Designing an antibody Fv against a GPW/gp25 family protein

This site poses a problem of mixed chemistry: a binder must cover hydrophobic side chains on a helix and neighbouring strands while accommodating acidic and basic groups close by. The target is a GPW/gp25 family protein from Kordiimonadales, possibly a single domain of it. All structures and binding outcomes here are computed, and none has been measured.

Target: MVTLEEDIVQSLIILLGTTPGERPMRPDYGCDLHRYLFEELDDSLCRYLRNLIQIAINRYEPRIDLNSVEYRADTAIGLIEFDIVYSVRTTSKVGNIVYPLYLEGGQPA

Starting Fv: VH: QVQLVESGGNVVQPGRSLRLSCTASGFTLSLFAMHWVRQAPDKGLEWVAIILPIGDRTFYADSVKGRFTISRDNSKDTLYLQMNSLRAEDTAVYYCAKNKTYLSPSGDMDVWGQGTTVTVSS VL: DIQMTQSPSTLSASVGDRVTITCRASQSIGSYFAWYQQKPGKAPKLLIYKASTLHSGVPSRFSGSGSGTEFTLTISGLQPDDFATYYCQQSSSTITFGQGTKVEIK

Structure prediction before any mutation:
Amino acid sequence: MVTLEEDIVQSLIILLGTTPGERPMRPDYGCDLHRYLFEELDDSLCRYLRNLIQIAINRYEPRIDLNSVEYRADTAIGLIEFDIVYSVRTTSKVGNIVYPLYLEGGQPA
Amino acid sequence: QVQLVESGGNVVQPGRSLRLSCTASGFTLSLFAMHWVRQAPDKGLEWVAIILPIGDRTFYADSVKGRFTISRDNSKDTLYLQMNSLRAEDTAVYYCAKNKTYLSPSGDMDVWGQGTTVTVSS
Amino acid sequence: DIQMTQSPSTLSASVGDRVTITCRASQSIGSYFAWYQQKPGKAPKLLIYKASTLHSGVPSRFSGSGSGTEFTLTISGLQPDDFATYYCQQSSSTITFGQGTKVEIK
Repeated sequence: MVTLEEDIVQSLIILLGTTPGERPMRPDYGCDLHRYLFEELDDSLCRYLRNLIQIAINRYEPRIDLNSVEYRADTAIGLIEFDIVYSVRTTSKVGNIVYPLYLEGGQPA
Repeated sequence: QVQLVESGGNVVQPGRSLRLSCTASGFTLSLFAMHWVRQAPDKGLEWVAIILPIGDRTFYADSVKGRFTISRDNSKDTLYLQMNSLRAEDTAVYYCAKNKTYLSPSGDMDVWGQGTTVTVSS
Repeated sequence: DIQMTQSPSTLSASVGDRVTITCRASQSIGSYFAWYQQKPGKAPKLLIYKASTLHSGVPSRFSGSGSGTEFTLTISGLQPDDFATYYCQQSSSTITFGQGTKVEIK
């Protein structure tokens, strides 16, 4: 059984995990995060990816109002965490996910 | 409603293996990072391992790396810890724990099981 | 690895006292910090996350403060239920617990 909150979280996972062009009926659906998996982890990349996330959510998850997307990088494991805070329009309740993106490129030995 | 129950703890000799299980109820296991944390007798808490919801990436404390494997079966809402090459210093109560925040790769463990006891002695 | 050092290790207090426990990180961890309470024979309970946010169901006599490298748990008006061991925890890079602070009856 899936609650509204869990359904929104699952929708965000699908949205952020889908590369644009993967869905023939919705070719612009998704967020192009995986294009950058082999890039060097730095603050400029983090800010760029944050912007992609904001655009994708605002465009494709209409059940929420996006409040913030903040990020933190963990260079030891090649991880960017996106702390996404939103309000559910129908309930006014605050929701929160922390979406992890693992980079494979540019990692120290 | 939200509950974790560990099982599989036992008394074993050094060098042997055990598999711990943690059964989840009242929440969707696949949406949360899950942890194992242990506590040796009269000692503090030691984080052991994490498994993440996206991509099922895993990370381990240095003390168990290469010997322990965290895994899960989301269809059974069950988390596992496979413990190989057990040593006396692995003797502890083992807890499974759920991250509070959806998808979060680290942090705030808001639901814990009751623990299961592993004793490694000759 | 980020080390978490709690002080004091043991604290004797009376019901009604104001109790302060500190925790120091070996490097800055922002607000990726939590406090836990543990009673003998039981699992830990989350008290405070993000350094200062009270977890649901936790009495308001508990409060947390700090960021960066220094963090404080305060219990105002200590109750009999509060005699326990308290652990701090960082989650900025992997996960590390402090060694614990035992709060005992004076």

Numbering runs sequentially along each chain, not by an antibody scheme. Binder residues carry VH or VL, and the rest belong to the target. Each step modifies the incumbent, the best design so far, and is compared with it.

1. VL Y32D replaces a CDR-L1 tyrosine that lies against R72 and hydrogen-bonds to it. Computed binding goes down sharply, and no reliable pose emerges. An acid might seem a natural partner for arginine, but in this background it apparently cannot make up for the tyrosine.

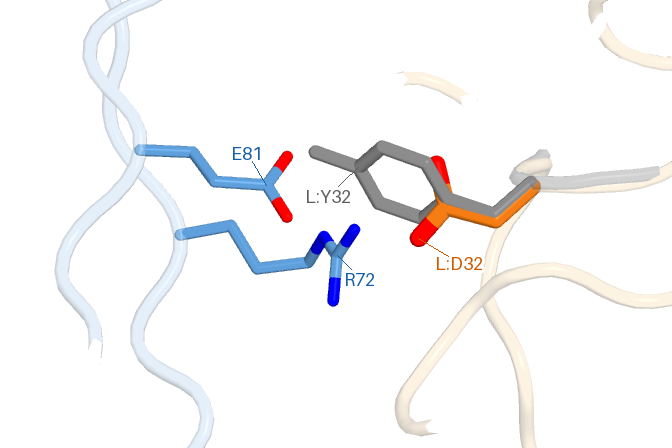
VL Y32D overlaid on the incumbent's pose near R72 and E81, with the old side chain gray, the new one orange and target residues blue. Dashes in these pictures mark polar contacts in a single prediction; a bond that most other predictions lack is treated as absent in the text.

2. VH I54G, VH Y102P and VL T94M come together. The isoleucine touches Y99 and P100; the CDR-H3 tyrosine covers E5, V9 and I97 and forms a backbone hydrogen bond with V98; the threonine has no lasting contact. The set is predicted to be very damaging, leaving the pose uncertain. Proline lacks an amide hydrogen and glycine a side chain, so either could be responsible.

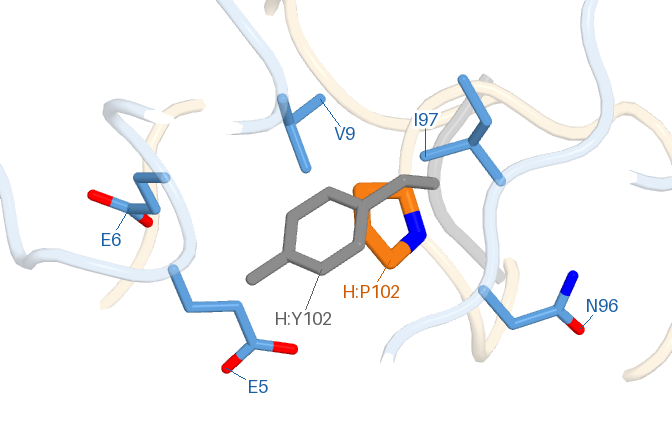
VH Y102P overlaid on the incumbent's pose beside E5, V9 and I97.

3. VH P105R changes a CDR-H3 proline resting on E81 and P100. The modelled interface improves, and this variant becomes the incumbent. The arginine forms salt bridges with D74 and E81 and lies along L79. Pairing with these acids probably outweighs repulsion from nearby R72.

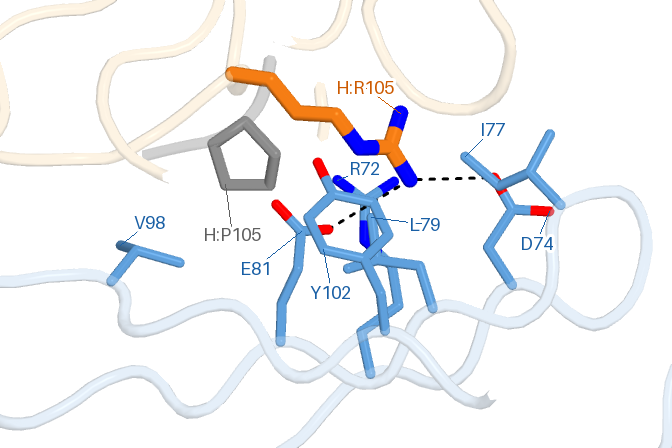
VH P105R among R72, D74, L79 and E81.

4. VH L52P, VH S104L and VL K50R alter, respectively, a glancing contact with target Y102, packing against V98, and faint contacts with D83 and N96. The variant underperforms badly in silico, and its placement is unclear. Proline may distort CDR-H2, or leucine may crowd V98, but the effects cannot be separated.

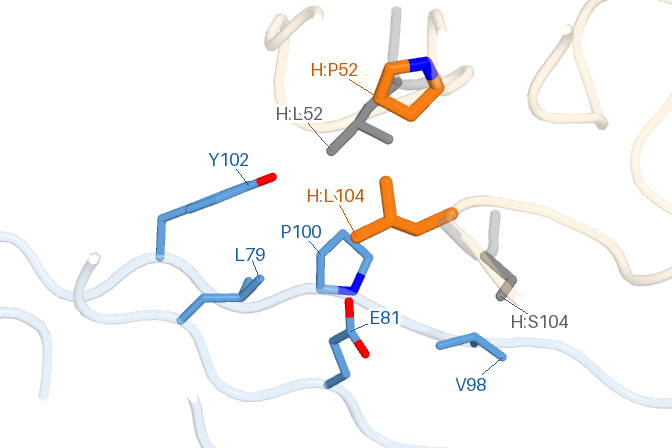
VH S104L and VH L52P near V98, P100 and target Y102.

5. VH T101S, VH R105F and VL S92E replace a threonine touching N96 and I97, the arginine paired with D74 and E81, and a serine whose backbone hydrogen-bonds to R72. Computed binding falls steeply, with no dependable pose. Removing the positive charge beside the target's acids is a plausible contributor.

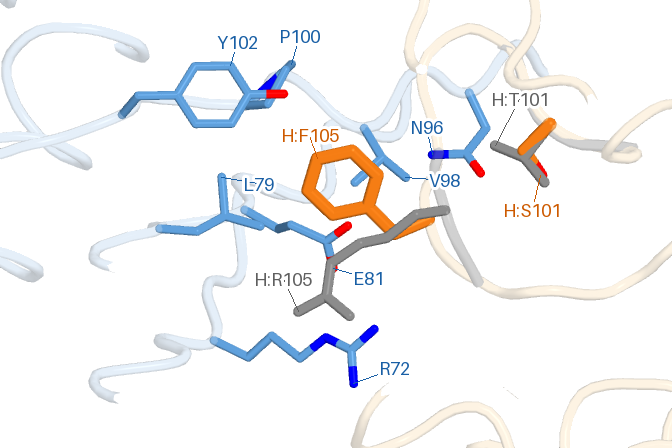
VH R105F and VH T101S near E81, N96 and V98.

6. VH F59Y adds a hydroxyl to a CDR-H2 ring that rests on I77. The swap is predicted to be tolerated, without gain, so the incumbent stays. The tyrosine leaves I77 and only grazes target Y102, suggesting that the I77 contact matters little.

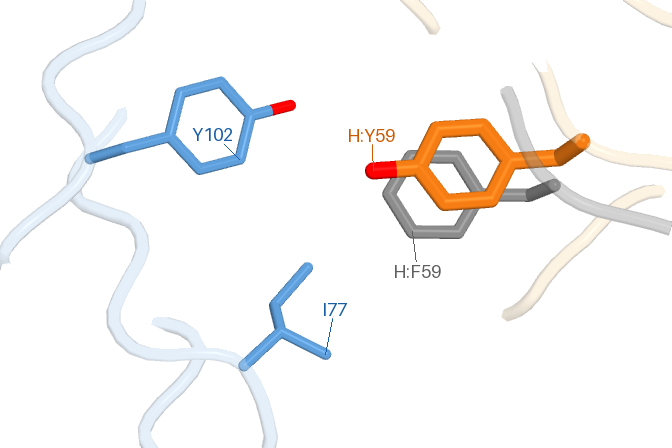
VH F59Y with I77 and target Y102.

7. VH Y102T shrinks the residue covering E5, V9 and I97. The modelled interface deteriorates greatly. Threonine keeps I97 and the backbone bond to V98 but loses the helix residues, while VH T28 and VH L31 lose contacts with E6. The ring probably helps seat the Fv against the helix.

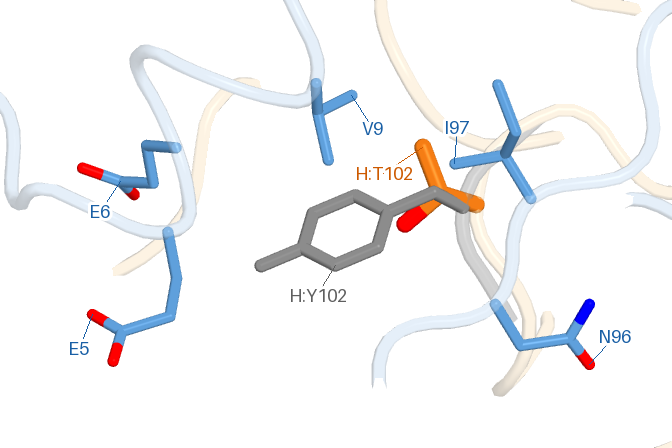
VH Y102T beside E5, E6, V9 and I97.

8. VH T101V exchanges hydroxyl for methyl in the side chain touching N96 and I97. Computed binding is essentially unchanged, and the swap is not kept. Valine makes the same contacts, so the hydroxyl appears dispensable.

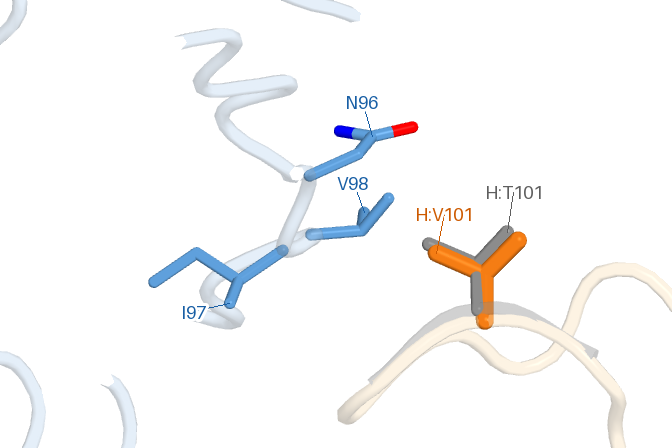
VH T101V next to N96, I97 and V98.

9. VH R57W, VH Y102F and VH L103I are combined. The arginine touches target Y102, the tyrosine spans E5, V9 and I97, and the leucine sits against I13, I97 and Y99. The combination is expected to hurt severely. Tryptophan extends to G106, Q107 and P108, phenylalanine trades E5 for E6, and isoleucine keeps I13 but exchanges I97 and Y99 for P100. Altered packing in the hydrophobic centre may cost more than the new edge contacts return.

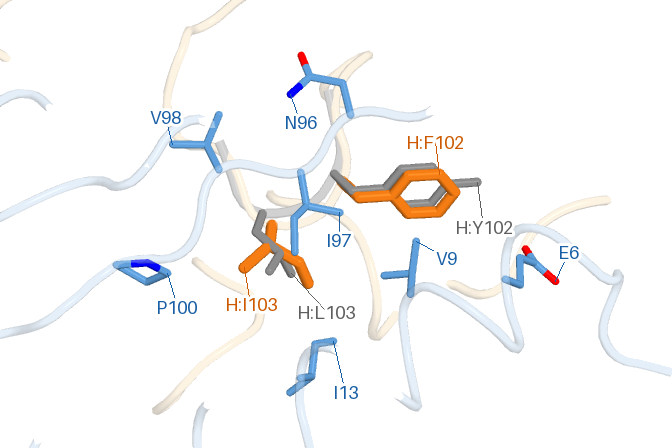
VH Y102F and VH L103I against V9, I13, I97 and P100.

10. VH Y102W enlarges the ring lying on E5, V9 and I97. The variant underperforms in silico, though less than the threonine did. Tryptophan retains these partners and the backbone bond to V98, so the contacts do not explain the decline.

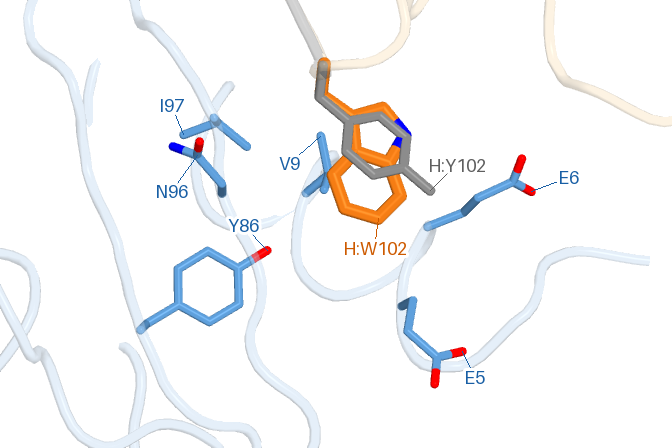
VH Y102W beside E5, V9 and I97.

11. VH R105L puts a hydrocarbon in place of the arginine that pairs with D74 and E81 and touches L79. Computed binding goes down a long way. Leucine keeps only L79. This single swap suggests that the position depends on charge pairing, which hydrophobic contact does not replace.

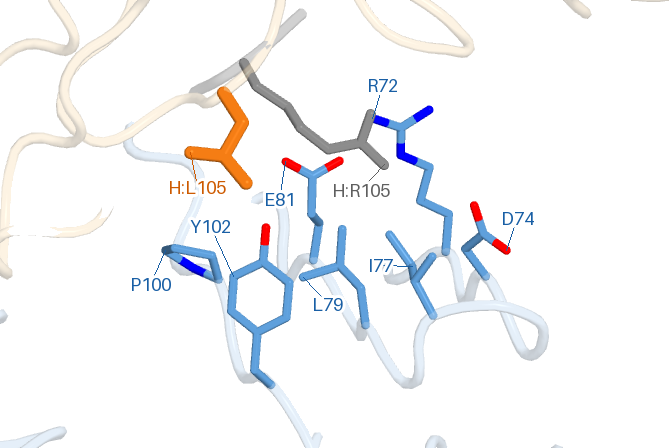
VH R105L among D74, L79 and E81.

12. VH L52A and VH R57P change CDR-H2 residues that brush and rest on target Y102, while VL S92R changes the serine whose backbone bonds to R72. The modelled interface deteriorates markedly. Alanine makes no stable contact, proline still touches target Y102, and the new arginine keeps the backbone bond but puts positive charge beside R72. VH I54 also loses Y99 and P100. Repulsion and a reshaped CDR-H2 could both contribute.

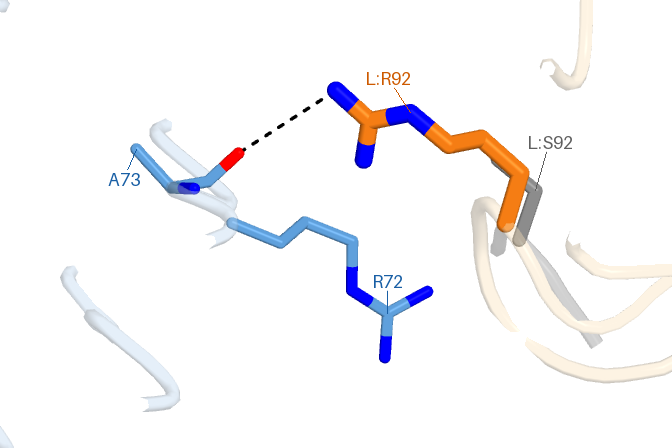
VL S92R beside R72 and A73.

13. VH T28V replaces a CDR-H1 threonine that hydrogen-bonds to E6 through both backbone and side chain. The swap is predicted to be neutral and is not carried forward. Valine preserves the backbone bond and packs against E6, apparently compensating for the hydroxyl.

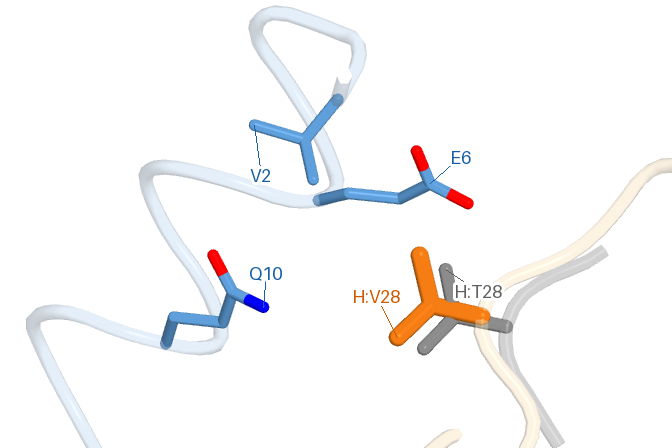
VH T28V near V2, E6 and Q10.

14. VH Y102M substitutes a flexible chain for the ring over E5, V9 and I97. It is predicted to be highly damaging. Methionine holds V9 and the backbone bond to V98 but gives up E5 and I97. Spanning helix and strand seems to call for a broad ring, although tryptophan shows that breadth alone is insufficient.

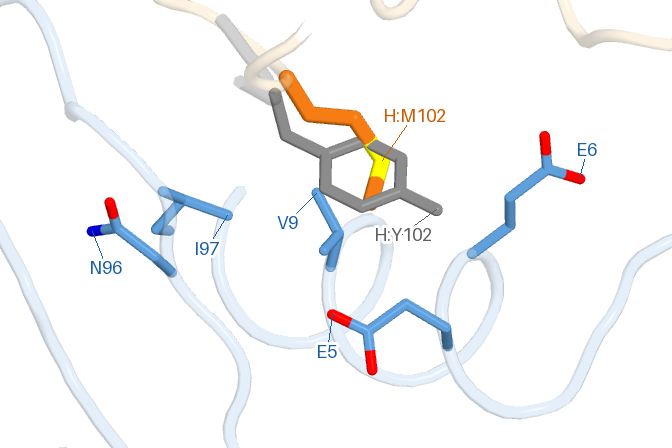
VH Y102M beside E5, V9 and I97.

15. VH F32Y, VH R105P and VL Y32G alter a phenylalanine with no regular target contact, the arginine paired with D74 and E81, and the tyrosine on R72. Computed binding drops heavily, and the pose is unresolved. Stripping side-chain partners from this whole charged patch is a likely cause.

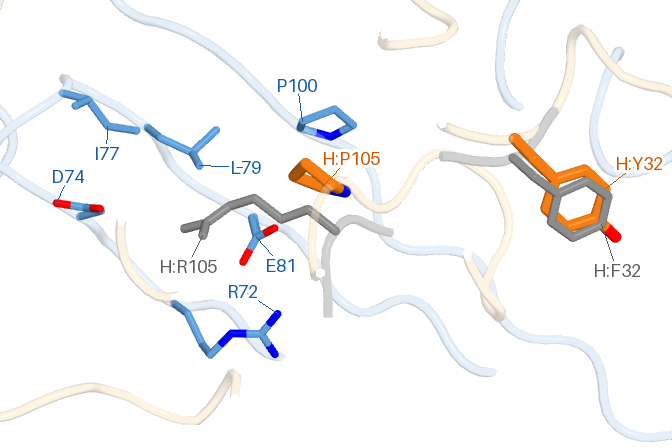
VH R105P and VH F32Y, with R72, D74 and E81 shown.

16. VH A33G, VH T101I and VL Y32D change an alanine with no persistent contact, the threonine on N96 and I97, and the tyrosine on R72. The variant outperforms in silico and becomes the incumbent, with all three swaps. Glycine stays out of contact, isoleucine touches N96, and aspartate forms a salt bridge with R72. The same aspartate was predicted to be very damaging in step 1. VH R105, absent then, may now offset the neighbouring acids, but the accompanying swaps could equally matter.

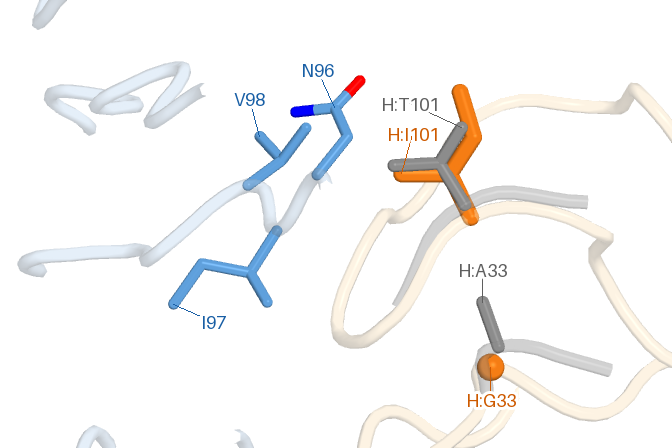
VH T101I and VH A33G, with N96, I97 and V98 shown.

17. VH I54L, VH D56G and VH I101T replace an isoleucine on I13, Y99 and P100, an aspartate with no settled contact, and the isoleucine on N96. Computed binding goes down, so the incumbent stands. Leucine keeps the same partners, glycine gains none, and threonine only skims N96 and V98. Looser packing at VH 101 may contribute, though no swap is isolated.

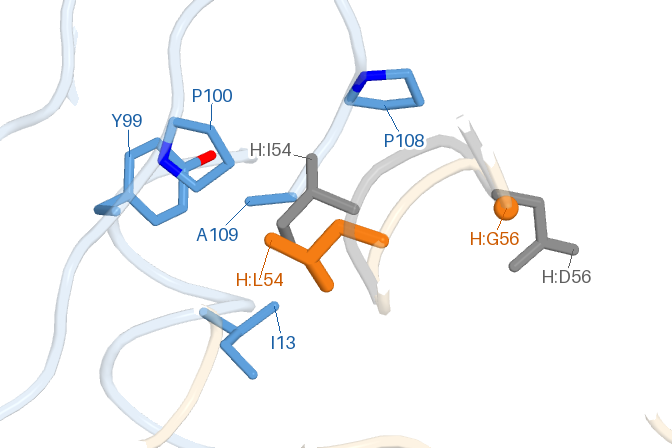
VH I54L and VH D56G near I13, Y99 and P100.

The best design overall comes from step 16 and carries VH A33G, VH T101I, VH P105R and VL Y32D. It far outperforms the starting Fv in silico, and its interface is predicted with confidence.

Final Fv: VH: QVQLVESGGNVVQPGRSLRLSCTASGFTLSLFGMHWVRQAPDKGLEWVAIILPIGDRTFYADSVKGRFTISRDNSKDTLYLQMNSLRAEDTAVYYCAKNKIYLSRSGDMDVWGQGTTVTVSS VL: DIQMTQSPSTLSASVGDRVTITCRASQSIGSDFAWYQQKPGKAPKLLIYKASTLHSGVPSRFSGSGSGTEFTLTISGLQPDDFATYYCQQSSSTITFGQGTKVEIK

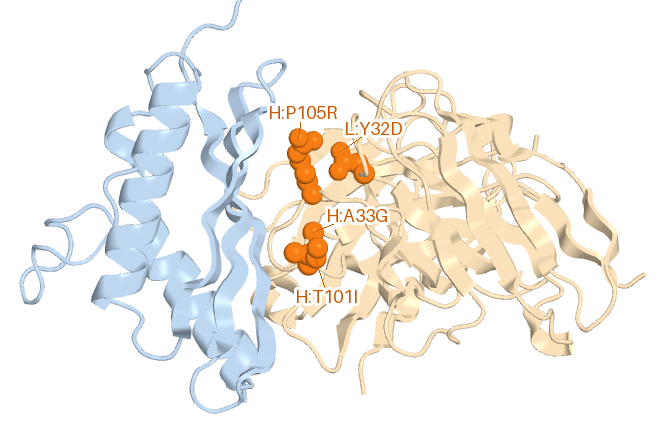
The final complex, with the target pale blue, the binder pale orange and side chains that differ from the start as orange spheres.

The predictions favor a hydrophobic centre flanked by matched charges. At the centre, VH 102 does best as tyrosine, covering V9 and I97 while its backbone pairs with V98. Aliphatic VH L31, VH I54 and VH L103 together cover V9, I13, I97, Y99 and P100. Small VH S104 meets V98, and VH 101 accepts β-branched side chains beside N96. On the charged flank, the clearest preference is arginine at VH 105 for D74 and E81. Aspartate at VL 32 can pair with R72, but is favored only in the final combination. VH 28 and VH 59 tolerate conservative swaps.

The predictions argue against replacing VH Y102, even with tryptophan, and against an uncharged residue at VH 105. Prolines in CDR-H2 and arginine at VL 92 also look unfavorable, though they appear only alongside other swaps.